Researcher: This site on a Bacteroidales glucosaminidase domain-containing protein mixes greasy side chains with charges and exposed backbone. How can an 88-residue minibinder cover the former while accommodating the latter?

Target sequence: MQNTIKNKNQAENNLPELTIPNLYKEIIRNGVIYPKMVLAQAILETRWFRSSVCRNKYNLFELTNPHTGKYYEFNHSTESVRAYFTKVQYKYKGGNYLLWLDEIGYAENPNYIMIVVDIMRGL

Starting binder: DEEEDDEDESEEEKEIRKKIKFTVKLINNQKGKPIDTSILKEILRAIFKGEDIDKYMKKFKEELRSLGFSENNVEDLAFLVKLMKDDQ

The predicted pose of the binder on its target:
């Protein structure tokens, strides 16, 4: 009987609402390097959380499964933050991060790096 | 006394102008409407002076609400503007 209230609150409050402050905290919590830049990437890639990939698949970084060519589908946006670290940043070995993203072909848009630079200088 | 084409604009004022331009671009991408930048200028100048920004931030949030931003978007924008100080 003693845990009825705790179970109800746990179910309702287990995962943070997707907001910029909560996303930034989640980025930091996962040990993501260059957290302001990664925040900028998420804002850019989701068009400020309006993209269908963000809303329907909880994928903040348009991460694509290399076997299927389709976007990964997550159960919550915090899973996509973890996936950004485990699928993208784990390969980073140092040097200029934006240059490294360009070298690995992270984005198809040729203006992507310059747009991220503009966001980074603003933050 | 900078030698760029701006007459006597300080390095601080150049940074403020860049941050205003970025913030306006971010807001316009969200709504597609221009905003009045005067309160944003006051916030950024206060940030560079190390002054309390709370009263200016309240006015900024009220203006965003009047433009039709949701409460989450208002808080998101306010957070991003505050984050602009952390590079010092």
């Amino acid at each position: 009987m003693q845990n009825t209230i705790k179970n109800k609150n746990q179910a309702e409050n287990n995962l943070p609402e997707l907001t910029i402050p909560n996303l930034y905290k989640e980025i930091i919590r996962n040990g993501v390097i260059y957290p302001k830049m990664v925040l900028a990437q998420a804002i850019l890639e989701t068009r400020w959380f309006r993209s269908s990939v963000c809303r329907n698949k909880y994928n903040l970084f348009e991460l694509t499964n290399p076997h299927t060519g389709k976007y990964y589908e997550f159960n919550h946006s915090t899973e996509s933050v973890r996936a950004y670290f485990t699928k993208v940043q784990y390969k980073y070995k140092g040097g200029n991060y934006l240059l490294w993203l360009d070298e690995i072909g992270y984005a198809e848009n040729p203006n992507y790096i310059m747009i991220v630079v503009d966001i980074m200088r603003g933050l | 006394d900078e030698e760029e084409d701006d007459e006597d604009e300080s390095e601080e004022e150049k940074e403020i102008r860049k941050k205003i331009k970025f913030t306006v671009k971010l807001i316009n991408n969200q709504k597609g409407k221009p905003i009045d930048t005067s309160i944003l200028k006051e916030i950024l100048r206060a940030i560079f002076k190390g002054e309390d920004i709370d009263k200016y931030m309240k006015k900024f949030k009220e203006e965003l609400r009047s433009l039709g931003f949701s409460e989450n978007n208002v808080e998101d924008l306010a957070f991003l503007v505050k984050l602009m100080k952390d590079d010092q």

Modeller: Every structure, gain, loss and tie here is a computational estimate, not a measurement. Initially, binder helix 1 sets Phe22 against target Asp118, Ile119, Gly122 and Leu123, and Leu26 against target Trp48. From helix 4, Phe79, Leu80 and Leu83 cover a patch including target Ile20, Tyr24 and Ile43.

Researcher: Does p.Lys18Arg/p.Gln88Asn bind more tightly than the starting design?

Modeller: Yes, more tightly in the prediction, making it the incumbent. The contacts don't explain why. Neither original residue has a steady partner, nor does Asn88, while binder Arg18 approaches the like-charged target Arg121.

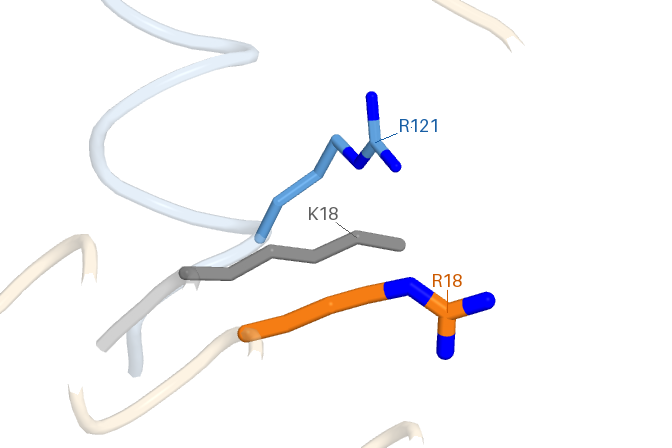
The p.Lys18Arg replacement near target Arg121, with the old side chain gray, the new one orange and target residues blue. These views use one predicted model apiece and draw its polar contacts as dashes; the text counts only contacts that most of the models share.

Researcher: Is complex formation favoured by p.Phe22His/p.Leu80Gln/p.Leu83Asn?

Modeller: Strongly disfavoured, by prediction, and no reliable pose emerges. Binder Leu80 normally nestles among target Ile20, Ile43, Trp48 and Leu123, and Leu83 against Tyr24. Making both more polar, along with Phe22, probably sacrifices hydrophobic burial.

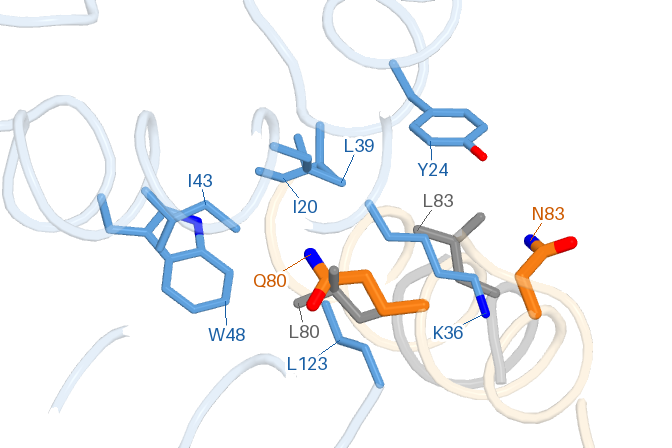
The p.Leu80Gln/p.Leu83Asn replacements, laid onto the earlier pose near target Ile20, Tyr24 and Trp48.

Researcher: If the binder carried p.Phe22Ala/p.Phe79Leu/p.Leu80His, would binding strengthen?

Modeller: No, it is expected to weaken sharply, with placement uncertain. Binder Phe79 ordinarily covers target Ile20, Pro21 and Tyr24. Losing both phenyl rings may leave gaps, and histidine brings polar atoms into Leu80's greasy surroundings.

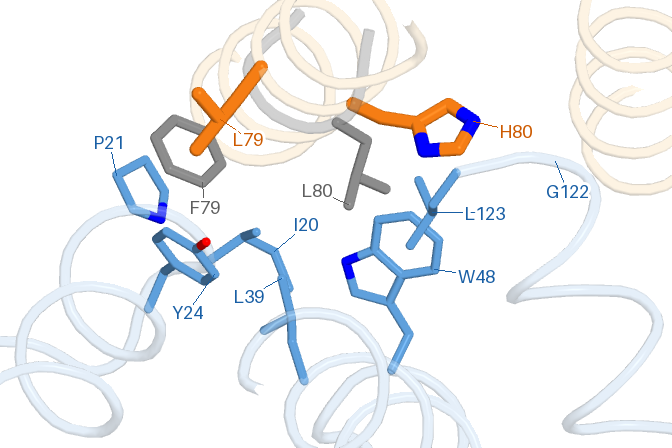
The p.Phe79Leu/p.Leu80His replacements, laid onto the earlier pose near target Ile20, Pro21, Tyr24 and Trp48.

Researcher: True or false: p.Glu15Asp/p.Phe22Leu binds less tightly than the incumbent.

Modeller: True, far less tightly as modelled, without a trustworthy pose. Binder Glu15 only grazes target Arg121, so I suspect Phe22. Leucine is hydrophobic too, but may not match the ring's broad contact around target Gly122.

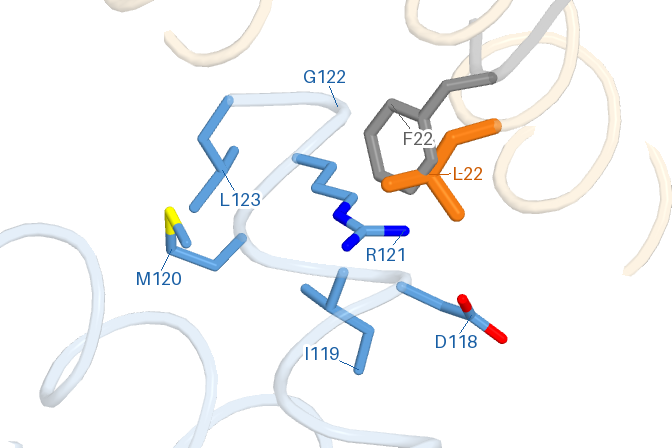
The p.Phe22Leu replacement beside target Asp118, Ile119, Gly122 and Leu123.

Researcher: Does p.Asn73His/p.Asp76Val/p.Leu80Ser reduce the binder's hold?

Modeller: Yes, the predicted hold is greatly reduced, and the binding geometry is unresolved. Binder Asn73 merely brushes target Trp48, but Asp76 hydrogen-bonds to the target Ile20 backbone. Valine's side chain cannot do that, and serine probably underfills Leu80's space.

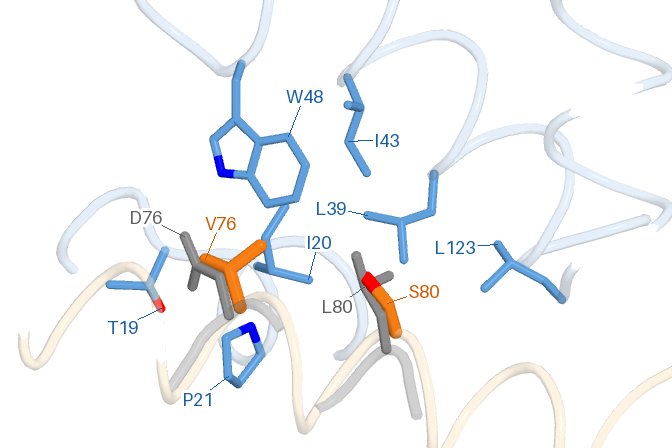
The p.Asp76Val/p.Leu80Ser replacements, laid onto the earlier pose near target Ile20, Ile43 and Trp48.

Researcher: Does p.Lys19Tyr/p.Leu77Phe/p.Leu80Lys improve complementarity?

Modeller: No, computed binding worsens greatly, with no dependable pose. In the incumbent, Lys19 hydrogen-bonds to the backbone of target Gly122 and Leu123, and Leu77 rests on target Trp48. Rings could disrupt either, while Lys80 would put a charge among nonpolar groups.

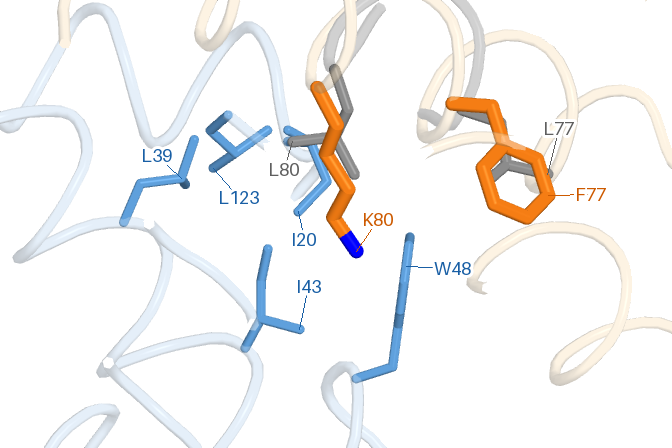
The p.Leu77Phe/p.Leu80Lys replacements, laid onto the earlier pose near target Ile20, Ile43 and Trp48.

Researcher: Does p.Gln30Leu/p.Asn72Gln/p.Asp86Glu bind more tightly than the incumbent?

Modeller: Yes, it is predicted to, and all three are kept. Where binder Gln30 skims target Trp48 and Arg50, Leu30 lies against the indole and forms a backbone hydrogen bond with Arg50. Binder Leu26 and Asn29 also gain target Leu44. Gln72 and Glu86 make only glancing contact, so better nonpolar coverage is a plausible, though unisolated, cause.

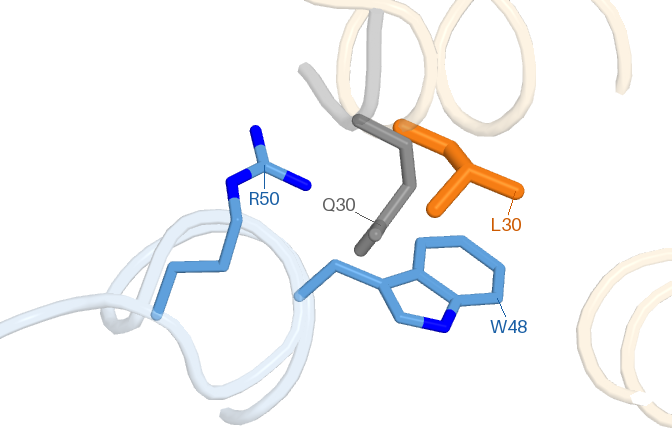
The p.Gln30Leu replacement by target Trp48 and Arg50, with the old binder laid onto the new pose.

Researcher: Is complex formation favoured by p.Asp1Asn/p.Asp6Ser/p.Lys85Gly?

Modeller: Favoured, computationally, so this design becomes the incumbent. None of these positions steadily touches the target before or after, and binder Leu30 loses its hydrogen bond with target Arg50. The contacts leave the gain unexplained.

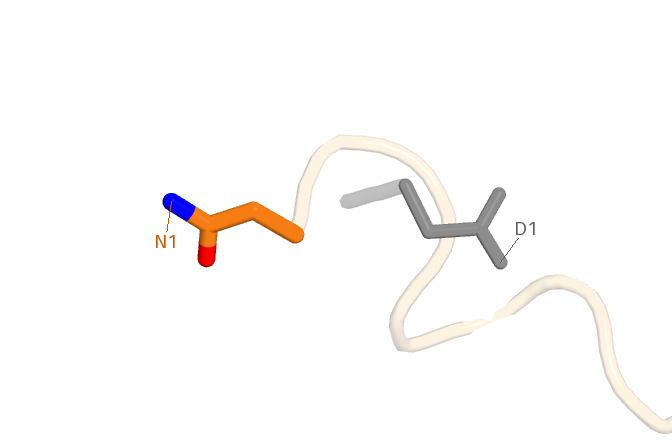
The p.Asp1Asn replacement, with the old binder laid onto the new pose and no target residue close enough to draw.

Researcher: With p.Leu83Val/p.Met84Asn, would binding get stronger?

Modeller: No, predicted binding falls steeply, and no credible pose remains. Binder Leu83 reaches target Tyr24 and Lys36, while Met84 meets target Leu123. Shorter side chains may fall short, and both valine and asparagine are poorer helix formers.

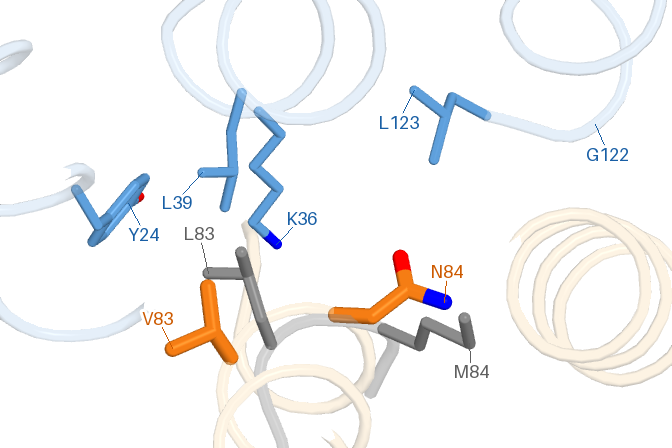
The p.Leu83Val/p.Met84Asn replacements near target Tyr24, Lys36 and Leu123.

Researcher: True or false: p.Asn1Asp/p.Asn88Gln binds less tightly than the incumbent.

Modeller: False; modelled binding is roughly equal, so the incumbent stays. Binder position 1 lacks a steady partner either way, and either amide at 88 just grazes target Lys36.

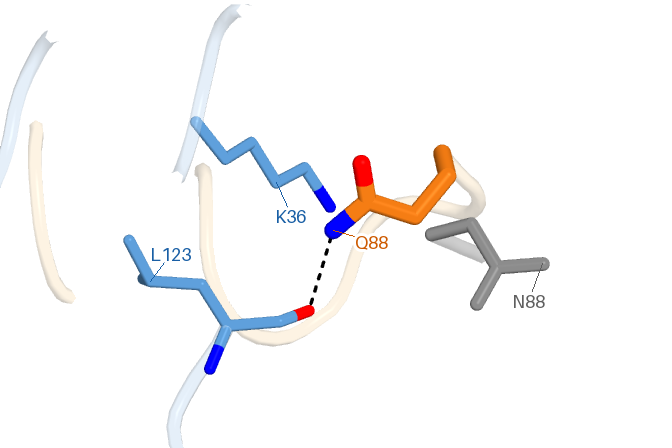
The p.Asn88Gln replacement near target Lys36 and Leu123.

Researcher: Does p.Glu2Asp/p.Phe22Asp/p.Glu86Gln loosen the hold?

Modeller: Yes, severely in the prediction, leaving the pose undetermined. Binder Glu2 has no steady partner, and Glu86's backbone hydrogen bond with target Lys36 could survive as glutamine. The likelier cause is a carboxylate replacing Phe22 against target Ala40, Ile119, Gly122 and Leu123.

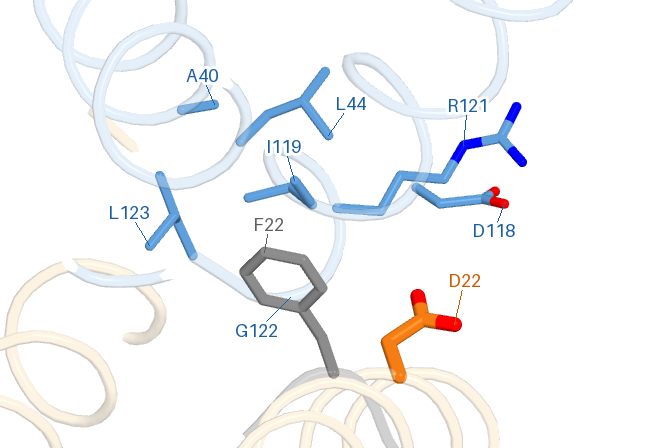
The p.Phe22Asp replacement among target Ala40, Ile119, Gly122 and Leu123.

Researcher: Does p.Glu2Leu/p.Lys19Gln improve the fit?

Modeller: No, computed binding is about unchanged, and the incumbent stands. Binder position 2 remains unengaged. Lys19 brushes target Gly122 and Leu123, whereas Gln19 brushes Asn96 and Leu99. The pose differs, so the tie says little about local chemistry.

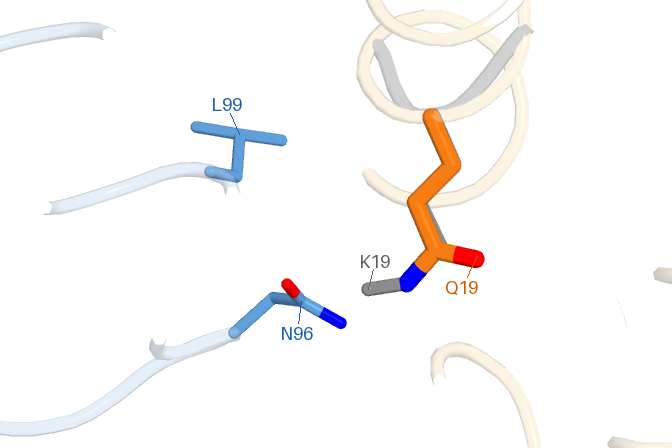
The p.Lys19Gln replacement near target Asn96 and Leu99, with the old binder laid onto the new pose.

Researcher: Does p.Gln72Lys/p.Asn73Asp bind more tightly?

Modeller: No, less tightly by prediction. Binder Lys72 keeps Gln72's contact with target Thr19 and adds a hydrogen bond to the target Leu18 backbone, while Asp73 skims Trp48. But binder Leu26 and Asn29 lose backbone hydrogen bonds with target Trp48 and Arg50, and binder Lys19 nears target Lys36. Those costs may outweigh the new bond.

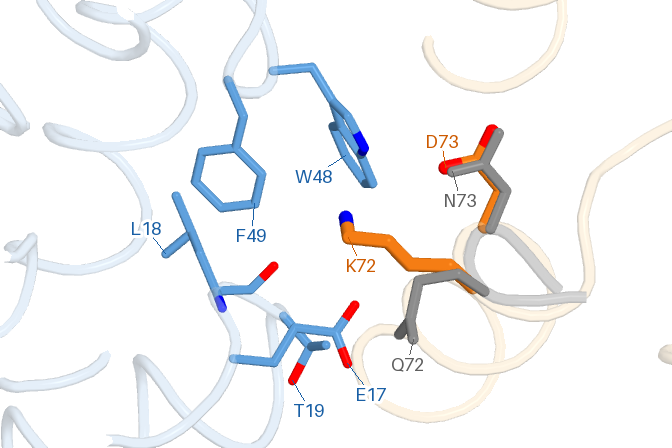
The p.Gln72Lys/p.Asn73Asp replacements near target Leu18, Thr19 and Trp48.

Researcher: Is complex formation favoured by p.Glu15Ala/p.Arg18Ser/p.Gln72Glu?

Modeller: Heavily disfavoured as modelled, with no convincing placement. Binder Glu15 and Arg18 hardly reach target Arg121, and Gln72 leans on target Thr19. Glu72 might repel nearby target Glu17, but such modest contacts don't account for the size of the drop.

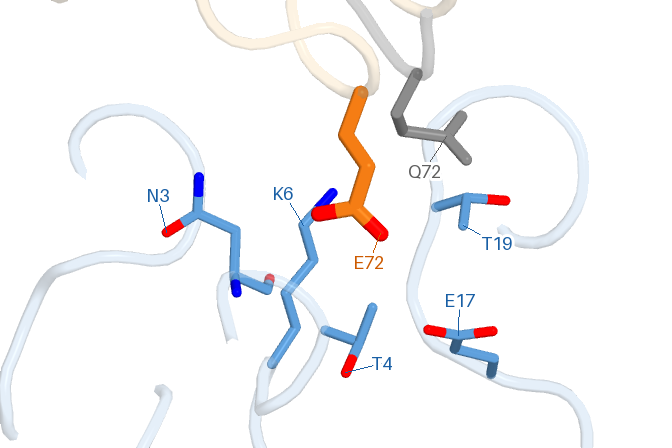
The p.Gln72Glu replacement near target Glu17 and Thr19.

Researcher: If the binder carried p.Glu2Arg/p.Thr23Ile, would binding strengthen?

Modeller: Yes, it is expected to, and both are adopted. Neither position contacts the target steadily, before or after, yet binder Lys25 gains target Asp118 and Met84 gains target Lys36. Ile23 might adjust how helix 1 sits, but that is conjecture.

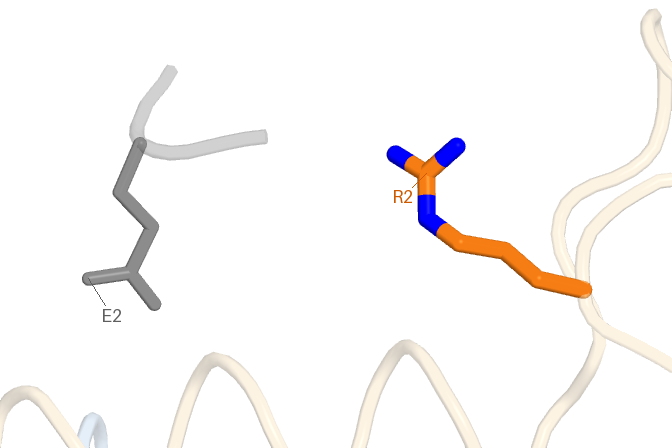
The p.Glu2Arg replacement, with the old binder laid onto the new pose and no target residue near enough to show.

Researcher: True or false: p.Glu11Pro/p.Asp76Asn binds less tightly than the incumbent.

Modeller: True, in the prediction. Binder Asn76 preserves the hydrogen bond to the target Ile20 backbone and adds contact with Trp48. Position 11 stays unengaged, but proline may distort helix 1, where Phe22, Lys25 and Leu26 lose target Ala40, Asp118 and Leu44 respectively, despite some gains nearby. Either replacement could be responsible.

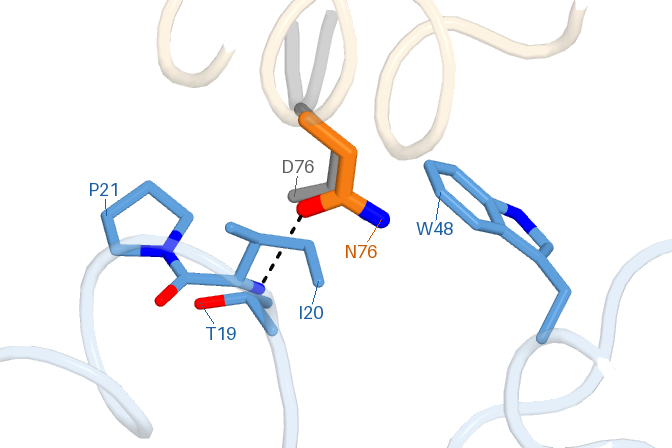
The p.Asp76Asn replacement beside target Thr19, Ile20, Pro21 and Trp48.

Researcher: Which design comes out best overall?

Modeller: The one completed by p.Glu2Arg/p.Thr23Ile, which also inherits p.Lys18Arg/p.Gln88Asn, p.Gln30Leu/p.Asn72Gln/p.Asp86Glu and p.Asp1Asn/p.Asp6Ser/p.Lys85Gly. Its predicted binding far exceeds the starting design's, and its interface is confidently modelled.

Final binder: NREEDSEDESEEEKEIRRKIKFIVKLINNLKGKPIDTSILKEILRAIFKGEDIDKYMKKFKEELRSLGFSEQNVEDLAFLVKLMGEDN

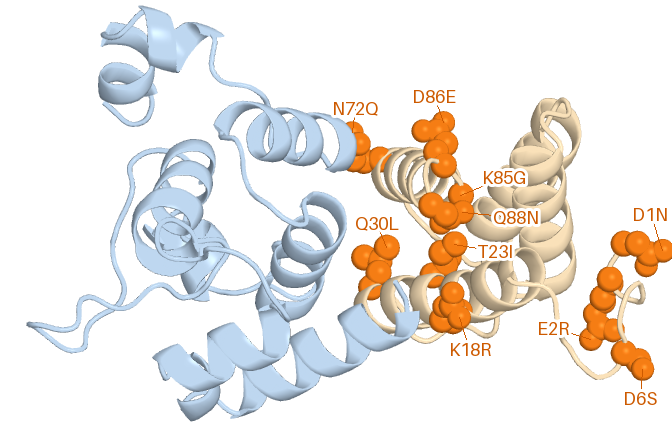
The whole final complex, with the target pale blue, the binder pale orange and side chains differing from the start as orange spheres.

Researcher: What does this target want from a binder?

Modeller: The predictions favour a hydrophobic core: binder Phe22 over target Ala40, Ile119 and Gly122; Phe79 over Ile20, Pro21 and Tyr24; Leu80 among Ile20, Ile43 and Trp48; and Leu83 against Tyr24 and Lys36. Binder Leu26 covers target Ile43 and Leu44, while Leu30 and Leu77 flank Trp48.

Around that core, they favour polar partners: binder Asp76 for the target Ile20 backbone, Lys25 for a salt bridge with target Asp118, and backbone hydrogen bonds with target Lys36, Trp48 and Arg50.

They disfavour smaller or more polar side chains at binder positions 22, 80 and 83, and possibly proline within helix 1. Since the replacements always come in groups, each single-position preference remains an inference.